# Mutating a nanobody against a DUF5133 domain-containing protein

The target is a DUF5133 domain-containing protein.

Target sequence: MESDGQLELYDRVAARLKDAHARVRTLQVPESVRVALTRKLLVITAATKHDLADAARRLDRLMADIDEGRLPPGQGGQSADGSP

Starting nanobody, numbered sequentially along the chain: QVQLQESGGGLVQPGSSLRLSCAASGFTFSDYFMHWVRQAPGKGPEWVSIILPSGNATTYATSVKGRFSISRDNPSKTLYLQMNSLRPEDSAVYYCARSGIYVSGGYYYGGSFDYRGQGTQVTVSS

Predicted starting complex, target first:
């Protein structure tokens, strides 16, 4: 089967990232958790510039974590004392 | 303004080679996936090739695989298509196009082009 490997992968990753961002925007979580999730999605987006398959795997892992309620800490980084 | 300008087309005999160029301006070229697409008379657009923003990976349509080579030079903001062993069925207007996985301000688009150039005509006479 002669599929367009990088094109097909690009299409799927782009669509899945769009859906992932929409899902994160509507999750009922503290804002600090939403920010942490969004940062993870942006890192995955940056990975697409070099390796679409790796980006897809990272996205699969993140979505599975969200599905199972395994969310990042609500800190948004190391400034947990209320300082941004 | 985003601009993409193709050049290098022409009239050639079967078996010949041509190198197309696409000059980009008005955007951060190295952030975008780049494509070649062609359109022959009486047909819809046909994807030819894609190259990642870094240039690390490429894929080709089965109709051109092994004969065409896509490349990019990010410092000069230029995309290339080396076309070898040209056939009459390669005759078409060739376009470069960009696409991105872009999430500025929460807006997202992908899976389709958001800009393409004016095209350059390639004619392979039998």

All structures and binding effects here are computed predictions that experiments would still have to confirm.

## Step 1: F33→L + T59→L

This pair is far inferior to the starting design by the score. The binder's F33, in CDR1, rests against target Y10, T48 and L52. Its T59, in CDR2, contacts target D4 and Q6 and hydrogen-bonds to the Q6 backbone. The mutant has no reliable predicted placement. Leucine supplies neither an aromatic face nor a hydroxyl, so either loss could be responsible.

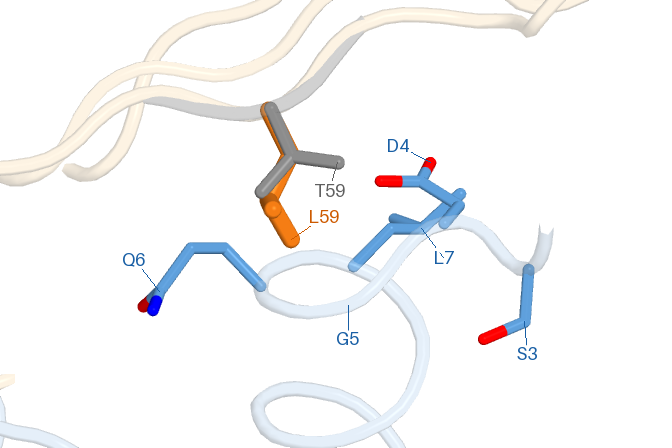
T59→L overlaid on the incumbent's pose, with the old side chain gray, the new one orange and target residues, including D4, Q6 and L7, blue. Dashes in these pictures mark polar contacts in a single prediction; the text counts only contacts that most of the models share.

## Step 2: A57→V + T59→N

By the score, the result is far inferior to the incumbent, which is still the starting design. Both CDR2 residues lie against target Q6, and after mutation no clear binding mode emerges. Valine adds bulk and asparagine moves the polar group outward, which may crowd that glutamine.

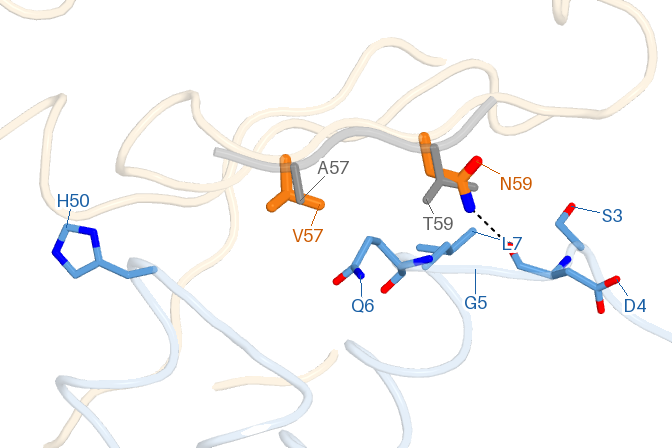
A57→V and T59→N near target D4, Q6, L7 and H50.

## Step 3: N56→G + S99→F

The variant is inferior by the score, and by a wide margin. Binder N56 in CDR2 only grazes target H50, whereas S99 in CDR3 sits against target Y10 and hydrogen-bonds to it. Phenylalanine cannot make that bond and needs much more room. This could explain why the nanobody is no longer placed confidently, although glycine might also loosen CDR2.

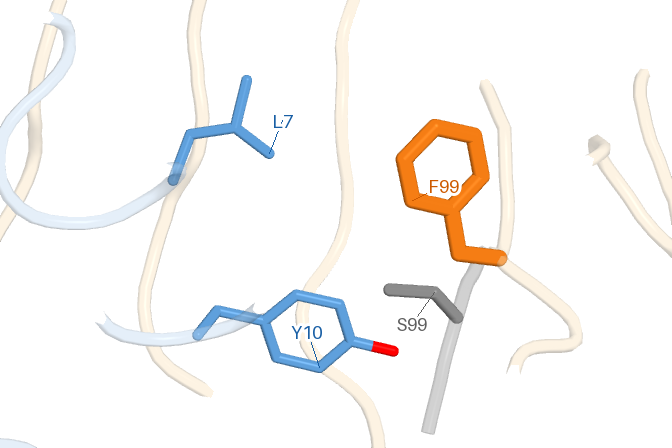
S99→F superimposed on the incumbent's pose, beside target L7 and Y10.

## Step 4: F33→N + Y108→F

Together these are far inferior by the score. Binder F33 covers target Y10, T48 and L52, while Y108 in CDR3 leans on target L17 and K18. The new contacts are too uncertain to read. Trading a ring for a small amide is chemically more drastic than removing a hydroxyl, so F33→N is the likelier cause.

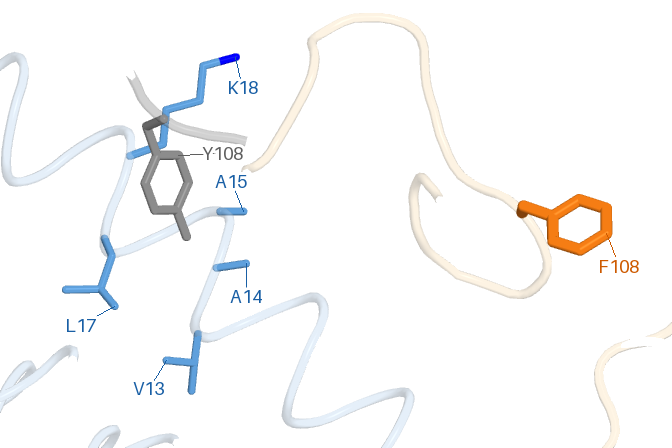
Y108→F laid over the incumbent's pose, near target A14, L17 and K18.

## Step 5: P53→Q + S54→Y

This CDR2 variant comes out far inferior by the score. Binder P53 touches target K49, and binder S54 hydrogen-bonds to the K49 backbone while contacting target H50. No dependable complex is predicted afterward. Backbone pairing needs a close approach, which a bulky tyrosine or the loss of proline's rigidity could upset.

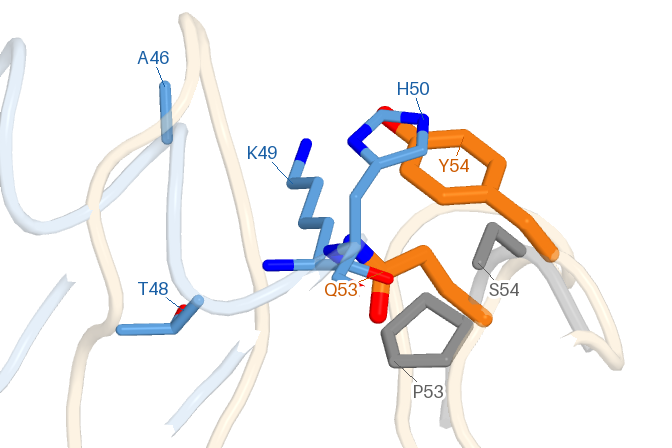
P53→Q and S54→Y overlaid on the incumbent's pose, by target K49 and H50.

## Step 6: T59→H + S99→W

By the score, the mutant is greatly inferior. Two small hydroxyl-bearing binder residues, bonded respectively to the target's Q6 backbone and Y10, give way to rings, and the docking becomes uncertain. Neither ring seems likely to preserve those short-range bonds.

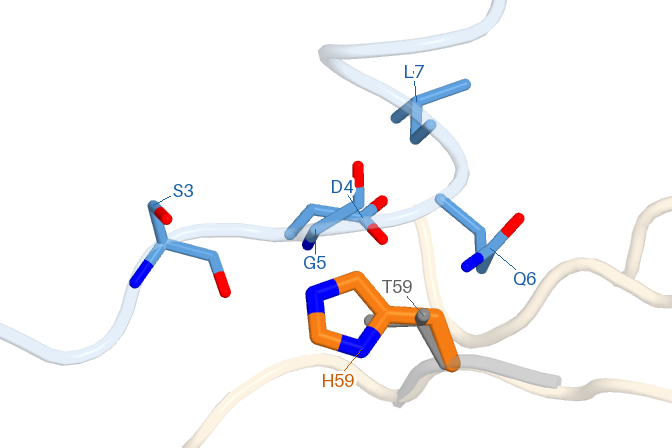
T59→H superimposed on the incumbent's pose, near target D4, Q6 and L7.

## Step 7: G100→V + I101→L

These CDR3 mutations are far inferior by the score. The backbone of binder G100 hydrogen-bonds to target Y10, and binder I101 fits among target Y10, A14 and T48. The mutant has no convincing placement. Valine may restrict a backbone shape that glycine allows, and leucine's different branching may fit less snugly.

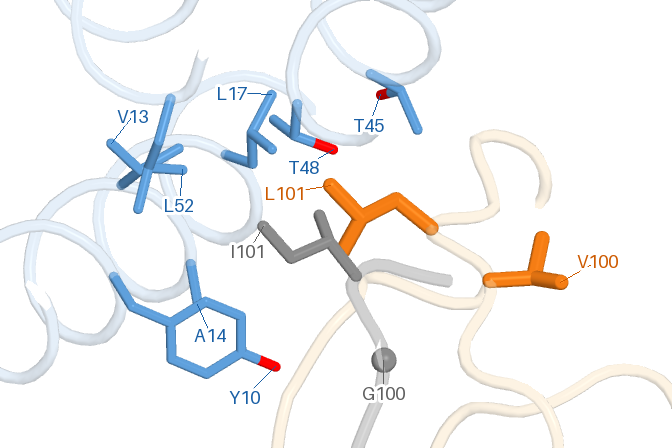
G100→V and I101→L with target Y10, A14, L17 and T48.

## Step 8: S54→A + Y108→F

This pair is superior by the score and is carried forward in the new incumbent. Binder A54 gives up serine's extra hydrogen bond but keeps the backbone pairing with target K49 and the contact with target H50. Binder F108 retains target L17 and K18 and adds A14 and H21. Elsewhere, binder T59 loses touch with target D4.

Without its hydroxyl, the ring may settle more fully against the helix, though the gain cannot be assigned to either mutation alone. Tolerance of F108 here also points to F33→N as the problem in step 4.

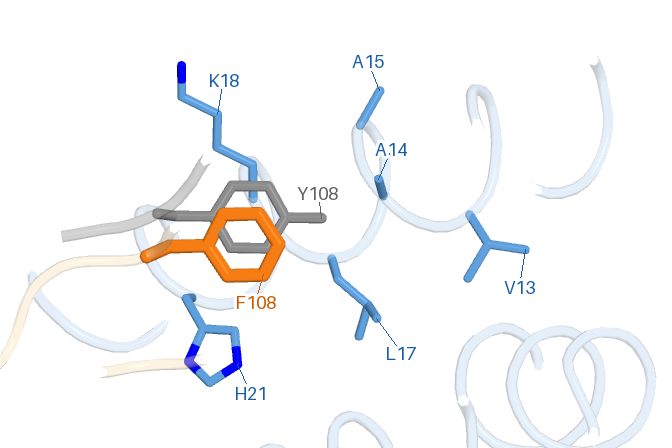
Y108→F beside target A14, L17, K18 and H21.

## Step 9: F33→I + Y102→E

Against the new incumbent, this variant is far inferior by the score. Isoleucine is hydrophobic but lacks the flat ring that binder F33 presents to target Y10, T48 and L52. Binder Y102 in CDR3 merely brushes target T45, although a new charge there could still disturb the loop. The mutant's position is too uncertain to separate these explanations.

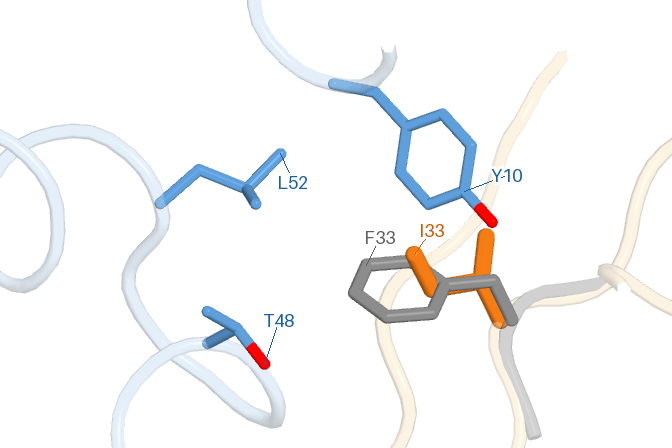
F33→I laid over the incumbent's pose, among target Y10, T48 and L52.

## Step 10: S99→Y + G106→Q

The combination proves far inferior by the score. In the incumbent's CDR3, S99 hydrogen-bonds to target Y10 and the G106 backbone to target R25. No trustworthy arrangement is found for the mutant. As with phenylalanine and tryptophan, a ring at binder position 99 plausibly crowds target Y10, though glutamine may contribute.

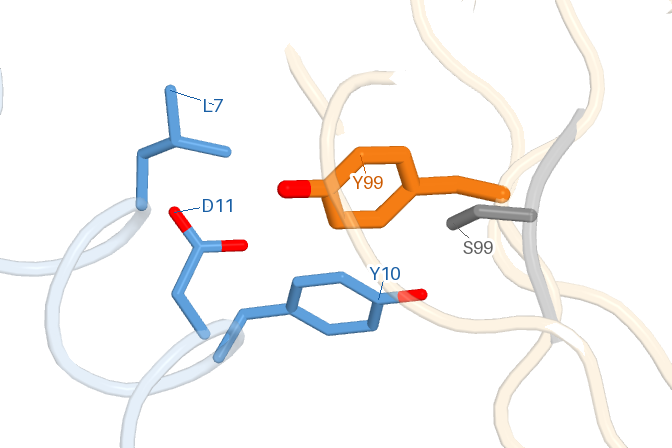
S99→Y overlaid on the incumbent's pose, near target L7, Y10 and D11.

## Step 11: L52→N + N56→L

By the score, this CDR2 exchange is far inferior. The binder's L52 contacts target H50 and the target's own L52, whereas its asparagine replacement only skims target Q6, K49 and H50. Binder N56, which in this incumbent hydrogen-bonds to the target H50 backbone, becomes a leucine with no consistent contact.

The nanobody also shifts: its F33 leaves target T48, its I50 leaves target Y10, and its A54 loses the backbone bond to target K49. The original nonpolar and polar pattern appears to help position the wider interface.

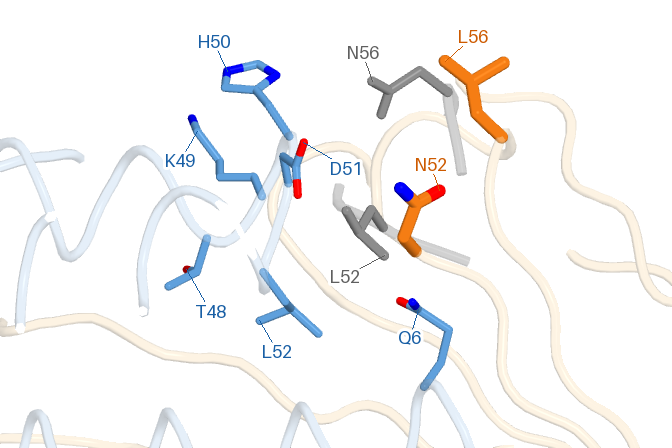
Binder L52→N and N56→L near target Q6, K49, H50 and L52.

## Step 12: F33→V + S99→I

The double mutant is inferior by the score, with a large gap. Both binder positions contact target Y10, and the new complex cannot be modelled confidently. Valine probably leaves space unfilled on one side of that tyrosine, while isoleucine adds bulk and removes a hydrogen-bonding group on another.

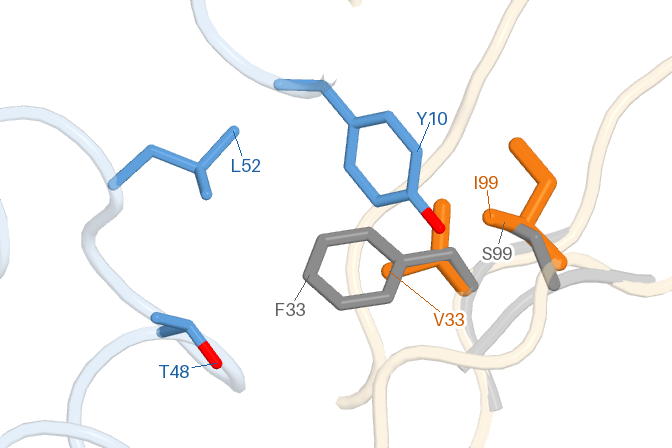
F33→V and S99→I superimposed on the incumbent's pose, with target Y10, T48 and L52.

## Step 13: A54→V + G100→D

These mutations leave the design far inferior by the score. Binder A54 and G100 bond through their backbones to target K49 and Y10, respectively. Larger side chains may obstruct such close approaches, and aspartate could bury a charge, but the mutant gives no reliable geometry to check.

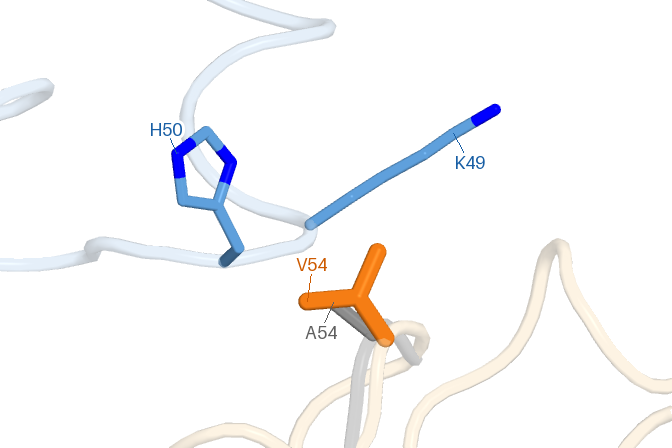
A54→V laid over the incumbent's pose, beside target K49 and H50.

## Step 14: L52→N + A54→S

This variant is also far inferior by the score. The two binder residues normally meet target K49, H50 and L52 between them, and their replacements yield no settled binding mode. Serine at 54 is compatible with the starting interface, so suspicion falls mainly on losing the binder's hydrophobic L52, echoing step 11.

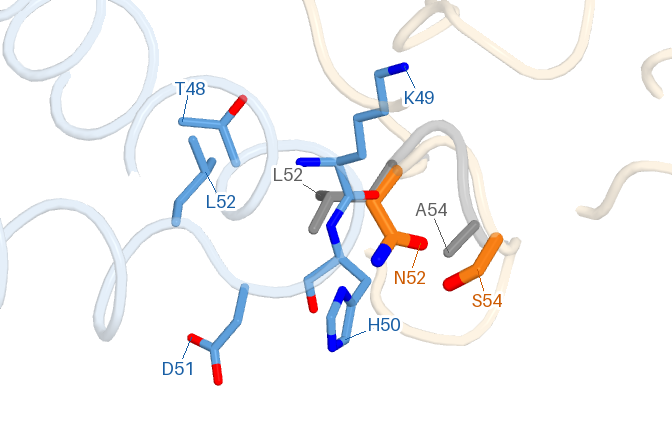
Binder L52→N and A54→S overlaid on the incumbent's pose, near target K49, H50 and L52.

## Step 15: D31→G + G111→Y

By the score, the pair is greatly inferior. Binder D31 in CDR1 forms a salt bridge with target K49, and G111 in CDR3 lightly touches target Y10, D11 and A14. The mutant's placement is unresolved. Glycine removes the charge pairing, while tyrosine may be too large for the space beside the helix.

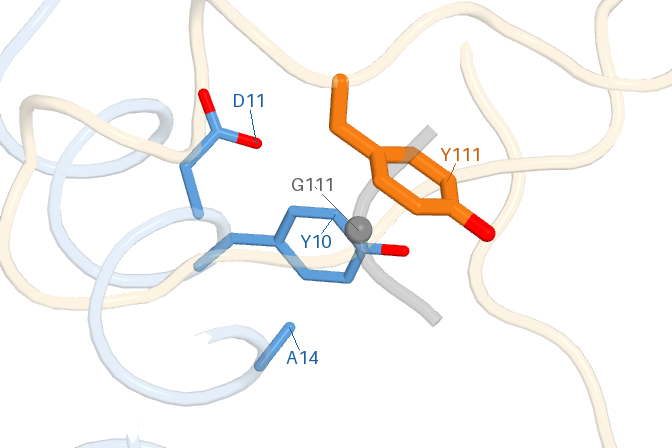
G111→Y superimposed on the incumbent's pose, by target Y10, D11 and A14.

## Step 16: T59→S + G106→D

The variant is superior by the score and becomes the incumbent, with both mutations retained. Beforehand, binder T59 only rests against target Q6. Serine keeps that contact and regains the hydrogen bond to the Q6 backbone seen in the starting design. Binder D106 preserves glycine's backbone bond to target R25.

The smaller serine may orient its hydroxyl more easily, and aspartate may complement the nearby arginine, although no salt bridge is predicted. Either could account for the gain.

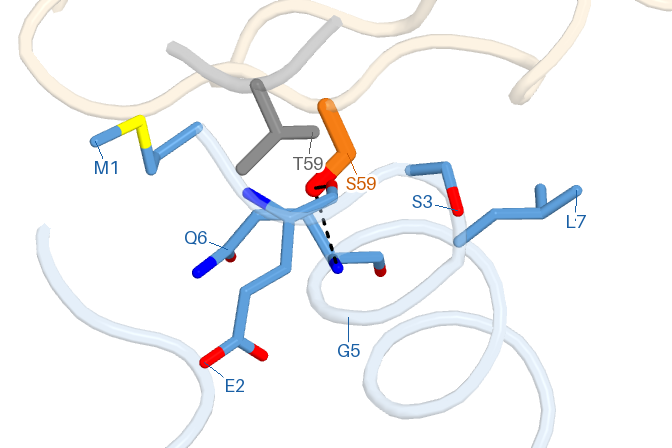
T59→S near target S3, G5, Q6 and L7.

## Step 17: D31→Y + T58→V

This pair is inferior by the score, though less severely than the earlier losses. The salt bridge from binder D31 to target K49 becomes a glancing tyrosine contact. Binder position 58 in CDR2 only brushes target Q6 with either side chain, so the lost charge pairing is the more plausible cause.

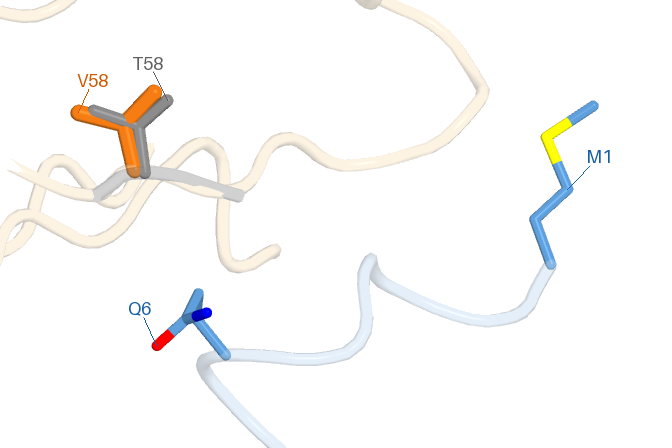
T58→V beside target M1 and Q6.

## Step 18: F33→N + S59→N

With these two asparagines, the design is far inferior by the score. The binder loses both the ring facing target Y10, T48 and L52 and the serine bonded to the target Q6 backbone, and no credible complex is predicted. Both substitutions also fare badly with other partners, in steps 2 and 4, so both remain suspect.

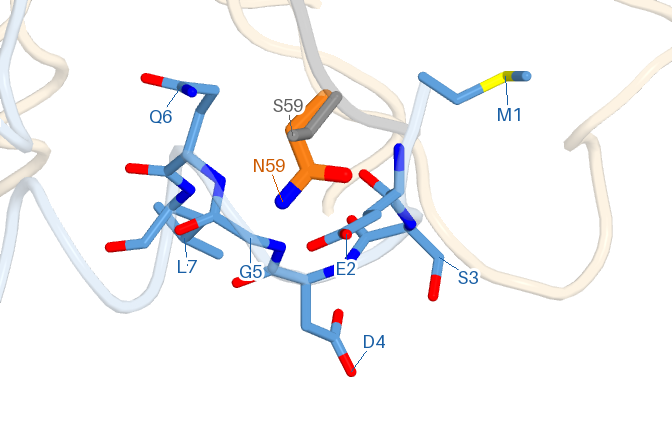
S59→N laid over the incumbent's pose, near target D4, Q6 and L7.

## The final design: S54→A + T59→S + G106→D + Y108→F

The best design is the incumbent from step 16, which is far superior to the start by the score and has a confidently predicted interface.

Final sequence: QVQLQESGGGLVQPGSSLRLSCAASGFTFSDYFMHWVRQAPGKGPEWVSIILPAGNATSYATSVKGRFSISRDNPSKTLYLQMNSLRPEDSAVYYCARSGIYVSGDYFYGGSFDYRGQGTQVTVSS

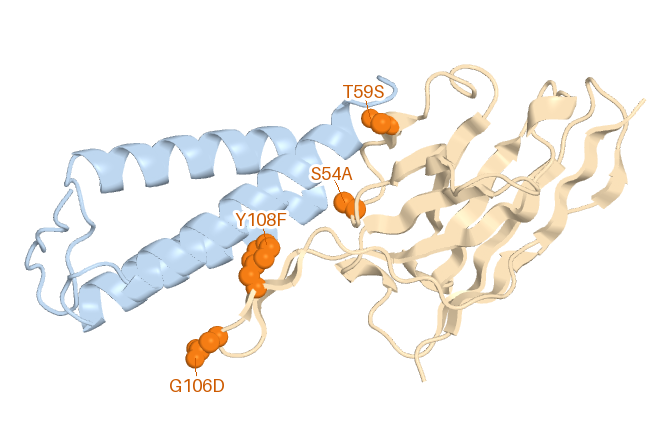
The whole final complex, with the target pale blue, the binder pale orange and the side chains changed from the start as orange spheres.

## What this target wants from a binder

Every step changes two residues, so preferences at single positions are inferences.

The predictions favor a close fit around target Y10, built from the binder's aromatic F33, aliphatic I50 and I101, and small, hydrogen-bonding S99, G100 and G111. At target K49, H50 and L52, they favor a binder with acidic D31, hydrophobic L52, a compact P53 and A54 turn, and polar N56.

Near target Q6 and L7, the favored binder keeps W47 and A57, with a small hydroxyl side chain at 59. Along the target helix from A14 to R25, it offers nonpolar V103 and F108, plus a backbone hydrogen bond from position 106, where aspartate is accommodated.

The predictions argue against replacing the binder's F33 ring with aliphatic or polar groups, adding bulk at 54, 59, 99, 100 or 111, making 52 polar, or removing the charge at 31. They favor modest adjustments around the edges that leave the contacts with target Y10 intact.